# Antibody Fv design against a DUF3168 domain-containing protein

Target, a DUF3168 domain-containing protein: MSVALHEQMPPNAIVMMLAHLAPLGPCEMERNPDDPLPFRQVNMIDGTYDANLFYCTAVLSIHTFGATITEAQREGAKTDQRIMLLGSQIVDVPMPDGTVANIDYLDFQQLSTLREYKADNAFRLKAICELGLSFI

Starting Fv, with heavy (HC) and light (LC) chains each numbered sequentially: VH: QVQLKESGPGLVAPSQSLSITCTVSGFSIAIRAVHWVRQPPGKGLEWLGVIFGNGNGFYNSALMSRVSISKDNSKSQVFLKMKSLQTDDTAMYYCARLPLVDDDDGPRDHYWGQGTSVTVSS VL: QAVVTQESALTTSPGETVTLTCRSSTGAEALGHRLNWVQEKPDHLFTGLIGGRSNRYPGVPARFSGSLIGDKAALTITGAQTEDEAIYFCALRIIRLTVFGGGTKLTVL

The two are predicted to dock like this:
């Protein structure tokens, strides 16, 4: 369709990060208390869109949960290492819909750091990054 | 402990090129962006550009034809190059780690080098 | 491109409350979590003060606070002290770019 470029939904940065982190285990936009541990959750703090270029920027928080502090920190290190791949070189991320996300830039503002929450029997680390994405 | 330190030529003749090196410690430029900012004498701050972990640079549109930023991850160094200097390029030049976005979860770090003075004069 | 506007100079006295403002040509919605306040003291000493709306950076005295007032971001110093005499910049992150305001010179007499 000749107008497909501006009618395509902006790339979903959350979907990209979920796909990228999926090899590490369960990773979703929401966590329920009964979900198995370890677990990862991706939130969007902020984002911008440039529909003319099929481009978006996003600020994401990535949360890693473990049953113990040791597990959470170990799993958080895996989260950080996997995110760092996005910032090393031009890296393509296969999307579930068959498209490919190209990472224009990544700024890893906060490596996974322990956060104390009142959630029962789970320990949570939080990482923060900004990235620019295009889709092909 | 995060530190940034600039090293530059001090005095440069008009029409010449400027090279300044920012050496960092306490963080990895392979994953964190480094910004360049200058301050002409008695004036405000002018953002020059940024280099991200993957090596992609983005620049102030007013200066982008004259400014380039590169880096060497293994030496923890970021380089500012600026060509076709004029006397109004006289300034303090800084490299900095600037926050991108702050959320309600806590404060973000804001780190500057001490700056290096560059004078463009015959 | 975006233009960030600040008062050029303000004067206050020790113990008084003073408010510095910052406005963006891109509108008030960008001023929230994309804005930072930076203090410059003599010998080019730059210190981050406030990120986002109100988050003080580590070591920043409680007398410094950030807020939104109408279409402007505001840095308020409640009970100004003589060591607060400095130049105050706001910095706005727009996508991957940063734009600084012109800076406000605060004099404490």

All structures and effects on binding come from scored predictions of the complex, not from measurements.

## 1. HC G53S and F58W, LC R34E and R93G

Combining HC G53S and F58W with LC R34E and R93G gives a variant far inferior to the starting design by the score. Originally, LC R34 and LC R93 form salt bridges with target D46 and E130, respectively. HC F58 rests on target Y105, and HC G53 grazes target G87, S88 and L106. The variant cannot be placed reliably. Losing both arginines and adding an acid beside an acidic surface is a plausible cause, though no substitution is isolated.

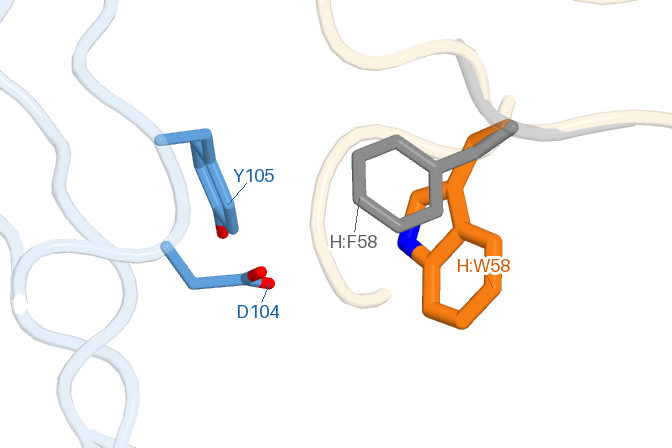
HC F58W overlaid on the earlier pose near target D104 and Y105, with the old side chain gray, the new one orange and target residues blue. Dashes in these pictures mark polar contacts in a single prediction; the text follows the consensus of the predictions, so the two can differ.

## 2. HC I31E, LC R34Y

With HC I31E and LC R34Y, the design is far inferior to the start by the score. HC I31 normally lies against target M84 and F108 and pairs its backbone with that of F108. Glutamate probably suits this hydrophobic patch poorly, while tyrosine cannot replace the salt bridge from LC R34 to target D46. The new pose is too uncertain to confirm either explanation.

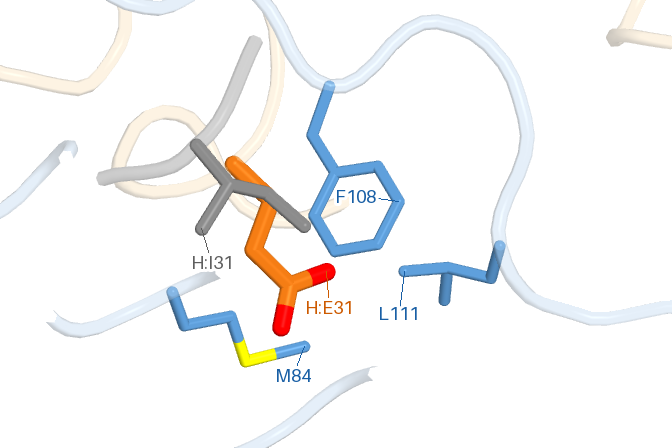
HC I31E overlaid on the earlier pose, with target M84, F108 and L111.

## 3. HC V101H, LC I95L

The variant carrying HC V101H and LC I95L is superior by the score, and both substitutions are carried forward. LC I95 only brushes the target, whereas leucine settles against target T48, D50 and T57, perhaps because it branches farther from the backbone. HC H101 gives up valine's packing on target V59 for a faint contact with target Q109. Elsewhere, HC N54 gains packing and a side-chain hydrogen bond at target G87. Either substitution could account for the gain.

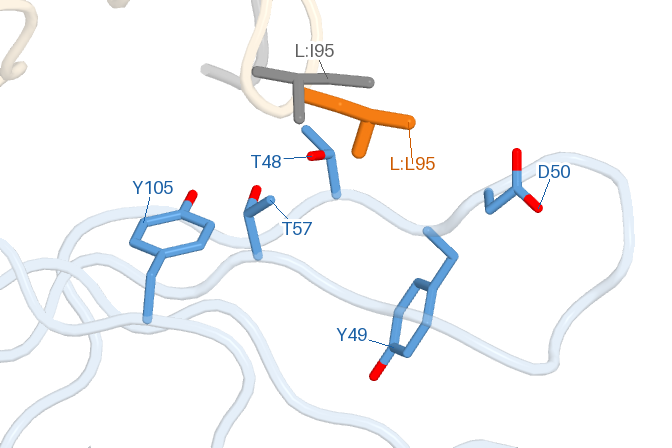
LC I95L with target T48, Y49, D50, T57 and Y105.

## 4. HC I31Y, N54T, H101N and G106M

Together, HC I31Y, N54T, H101N and G106M are far inferior by the score to the best design so far. HC Y31 keeps the backbone bond to target F108, but its packing moves from that residue to target L111. HC T54 bonds to the backbone of target L106, where the longer asparagine reaches target G87 and D104. HC N101 contacts target V59 and Q109, and HC M106 meets target Q109 and I128, while HC P107 loses its packing on Q109. The new contacts apparently do not repay the losses.

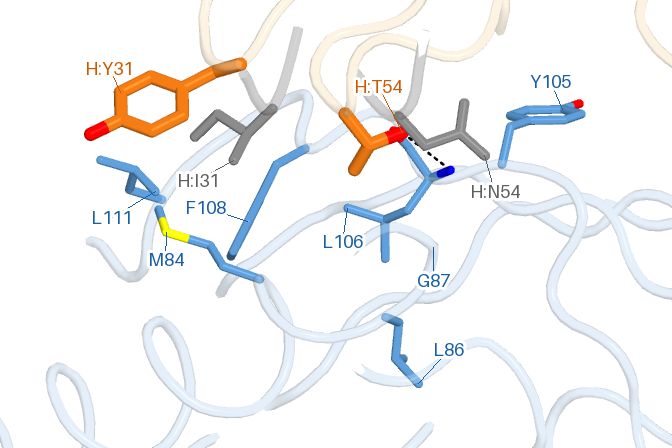
HC N54T and I31Y with target M84, G87, L106, F108 and L111.

## 5. HC A33S and P107I, LC L31D and L35A

Adding HC A33S and P107I with LC L31D and L35A yields a variant superior by the score, which becomes the best design so far. HC S33 retains alanine's backbone hydrogen bond to target D107 and adds one through its small hydroxyl side chain. HC I107 loses proline's packing on target Q109 and Q110, while HC L100 closes onto target D107 and Q109. Neither LC position touches the target steadily, before or after. The serine bond is an attractive explanation, but is not tested alone.

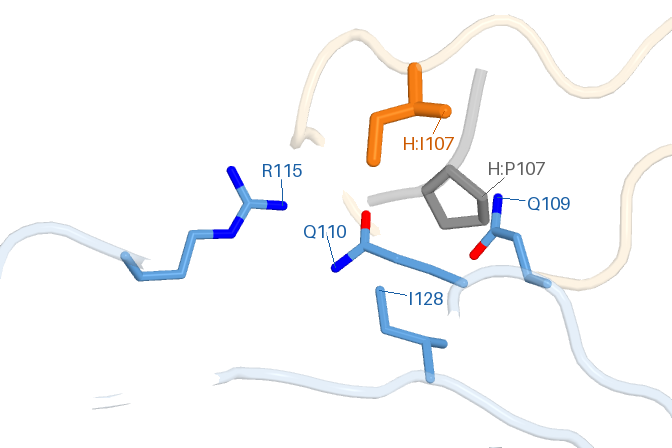
HC P107I with target Q109, Q110, R115 and I128.

## 6. HC I31P, LC R96Q

By the score, HC I31P with LC R96Q is far inferior to variant 5. Proline lacks a backbone NH and restricts the loop, which may disrupt the pairing of HC I31 with target F108. LC R96 lies against target Y55 and Y105 and forms a salt bridge with target D104, which neutral glutamine cannot reproduce. No dependable pose emerges.

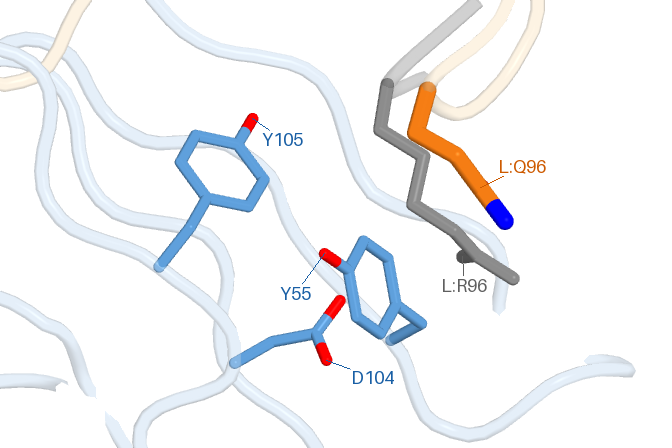
LC R96Q overlaid on the earlier pose, with target Y55, D104 and Y105.

## 7. HC I31T and H101L

The pair HC I31T and H101L proves far inferior by the score. The Fv adopts a different pose, with HC T31 away from target M84, F108 and L111 and only skimming target T48. HC L101 grazes target I45, where histidine rests on target V59. A smaller, more polar residue at HC 31 may anchor the hydrophobic patch less well.

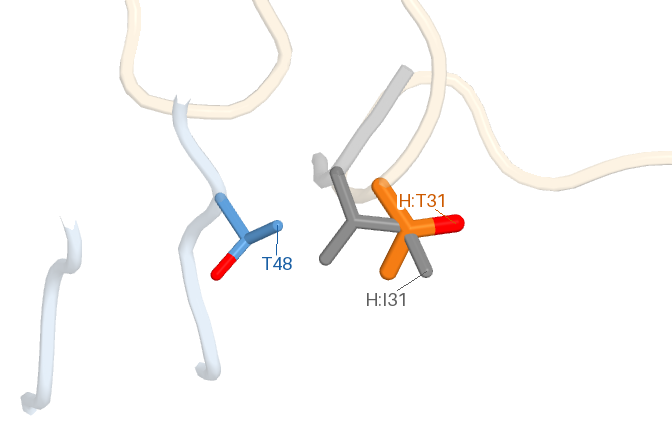
HC I31T near target T48, with the old binder overlaid on the new pose.

## 8. HC R32Q and S33E

Introducing HC R32Q and S33E makes the design far inferior by the score. HC Q32 still bonds to the backbone of target F108 but loses arginine's salt bridge to target D107. HC E33 replaces the hydroxyl bond with a negative charge close to target D107 and E130. Attraction has probably turned into repulsion.

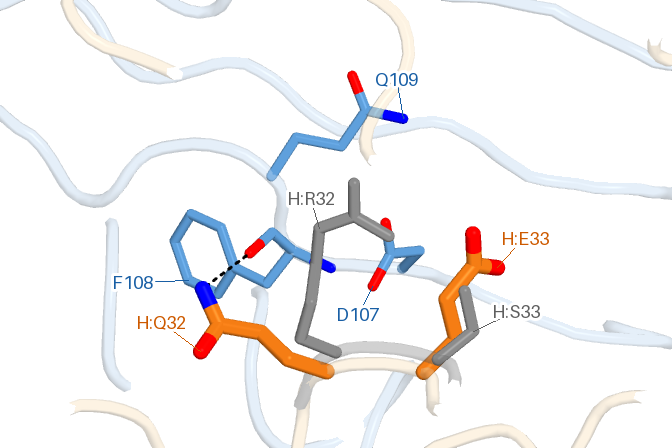
HC R32Q and S33E with target D107, F108 and Q109.

## 9. HC H101W, LC H33K

HC H101W plus LC H33K is inferior by the score to the best design so far. Tryptophan extends the packing from target V59 to I45 and D46, and its backbone bonds to target Q109. LC K33 loses histidine's slight contact with target D46, forming no salt bridge despite its charge. HC I31 also leaves target L111, and HC N54 rearranges, so fitting the larger ring may carry a cost elsewhere.

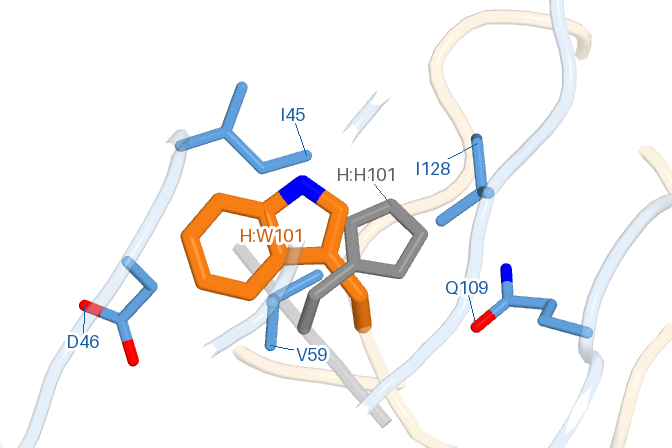
HC H101W with target I45, D46, V59, Q109 and I128.

## 10. HC N54Y and D105Q

A variant with HC N54Y and D105Q is far inferior by the score. HC Y54 spreads along target G87 to I90 and pairs backbones with G87, but lacks asparagine's side-chain bonds to target G87 and D104. HC Q105 makes no lasting contact, whereas aspartate bridges target R115 and K126. Neighboring HC D104 picks up target R115, seemingly without making up for the lost polar interactions.

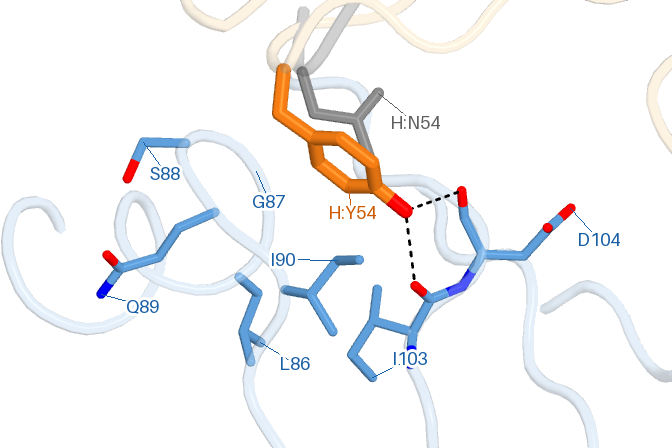
HC N54Y with target G87, S88, Q89, I90 and D104.

## 11. HC D103Y and D109N

By the score, the combination of HC D103Y and D109N is far inferior. HC Y103 keeps the contact with target I45 and adds target V59 and I128, but HC N109 loses aspartate's hydrogen bond and packing at target Q109. HC R97 replaces HC R32 in the salt bridge to target D107, and HC L100 lifts off target D107 and Q109. This disturbance may outweigh the added hydrophobic contact.

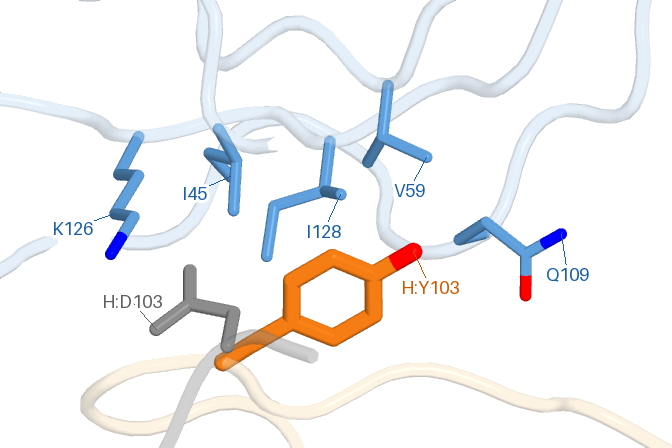
HC D103Y with target I45, V59, Q109, K126 and I128.

## 12. HC R32L, F58I and D109S, LC L95R

HC R32L, F58I and D109S with LC L95R leave the design far inferior by the score. In a shifted pose, LC R95 turns a packing contact with target D50 into a salt bridge, and HC I58 meets target Y105 instead of D104. HC L32 touches target F108 but cannot bridge to D107, HC S109 loses target Q109, and HC I31 releases target F108. The losses along this strand likely dominate.

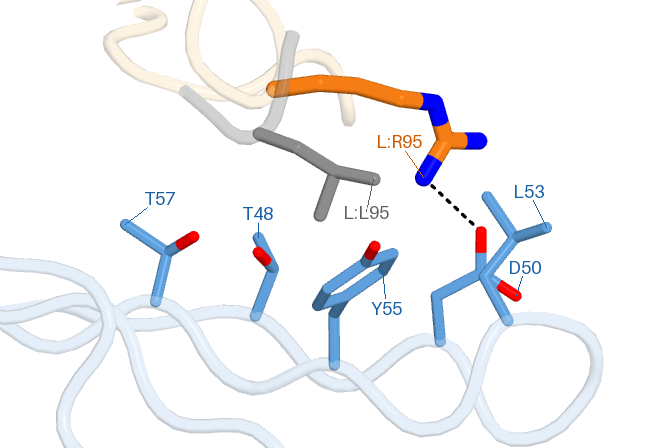
LC L95R with target T48, D50, L53, Y55 and T57.

## 13. HC R32L and F58V

Pairing HC R32L with HC F58V is far inferior by the score. HC L32 again forfeits arginine's bonds to target D107 and F108, and the shorter HC V58 loses phenylalanine's contact with target D104. HC I31 loses its backbone pairing too. HC R97 takes over target D107, as in variants 11 and 12, but appears to be an inadequate replacement.

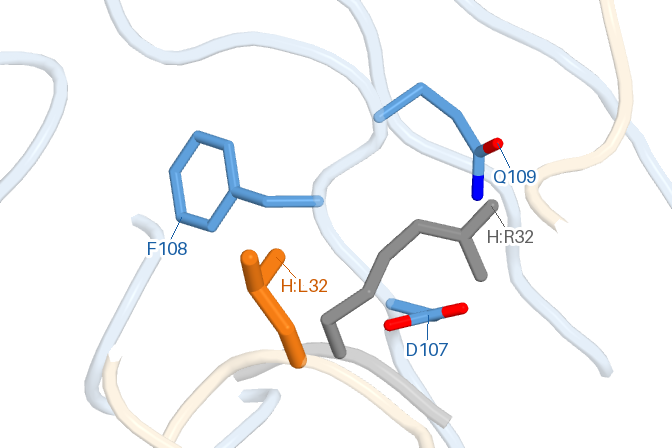
HC R32L with target D107, F108 and Q109.

## 14. HC I31V and S33R

With HC I31V and S33R, the variant is far inferior by the score. Its placement is uncertain, so new contacts cannot be read. Valine may cover target M84, F108 and L111 less fully than isoleucine. Arginine complements the charge of target D107 but may be too large for serine's place.

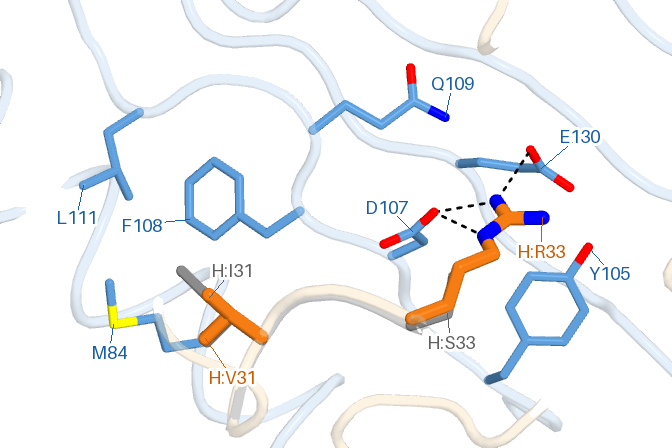
HC I31V and S33R overlaid on the earlier pose, with target M84, D107, F108, L111 and E130.

## 15. HC F58D, LC L95V

The design bearing HC F58D and LC L95V is inferior by the score. LC V95 preserves leucine's contact with target D50. HC D58 loses the ring's contact with target D104, possibly because it is shorter and shares that residue's charge. HC R32 and HC N54 also lose side-chain bonds to the target backbone.

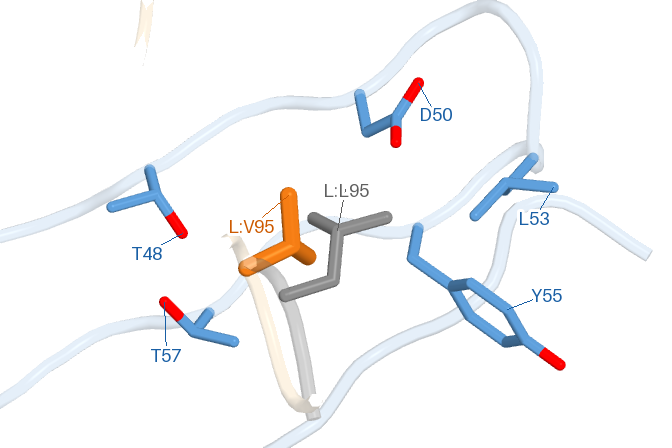
LC L95V with target T48, D50, L53, Y55 and T57.

## Final design and target preferences

Variant 5 is the best overall, far superior to the start by the score and with a confidently predicted interface. It carries HC A33S, V101H and P107I, and LC L31D, L35A and I95L.

Final sequence: VH: QVQLKESGPGLVAPSQSLSITCTVSGFSIAIRSVHWVRQPPGKGLEWLGVIFGNGNGFYNSALMSRVSISKDNSKSQVFLKMKSLQTDDTAMYYCARLPLHDDDDGIRDHYWGQGTSVTVSS VL: QAVVTQESALTTSPGETVTLTCRSSTGAEADGHRANWVQEKPDHLFTGLIGGRSNRYPGVPARFSGSLIGDKAALTITGAQTEDEAIYFCALRILRLTVFGGGTKLTVL

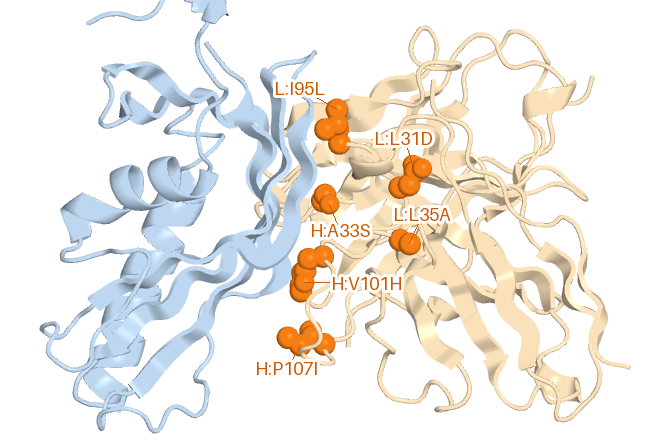
The final complex, with the target pale blue, the binder pale orange and side chains that differ from the start shown as orange spheres.

Because every variant combines substitutions, preferences at single positions are inferences. The predictions favor a binder that holds the target strand from D104 to Q109. Hydrophobic HC I31 covers target M84, F108 and L111, while positive HC R32 and small, polar HC S33 engage target D107. The amides of HC N54 and N56 bond to the target backbone, aromatic HC F52 and F58 and aliphatic HC L100 supply packing, and HC D109 bonds to target Q109.

Around that strand, the predictions favor complementary charge: LC R34, R93 and R96 facing target D46, E130 and D104, and acidic HC D105 facing target R115 and K126. Leucine fits at LC 95 beside target D50. They disfavor replacing HC I31, removing these charge pairs, putting large or acidic residues at HC 33, shrinking HC F58, and adding bulk at the expense of established hydrogen bonds.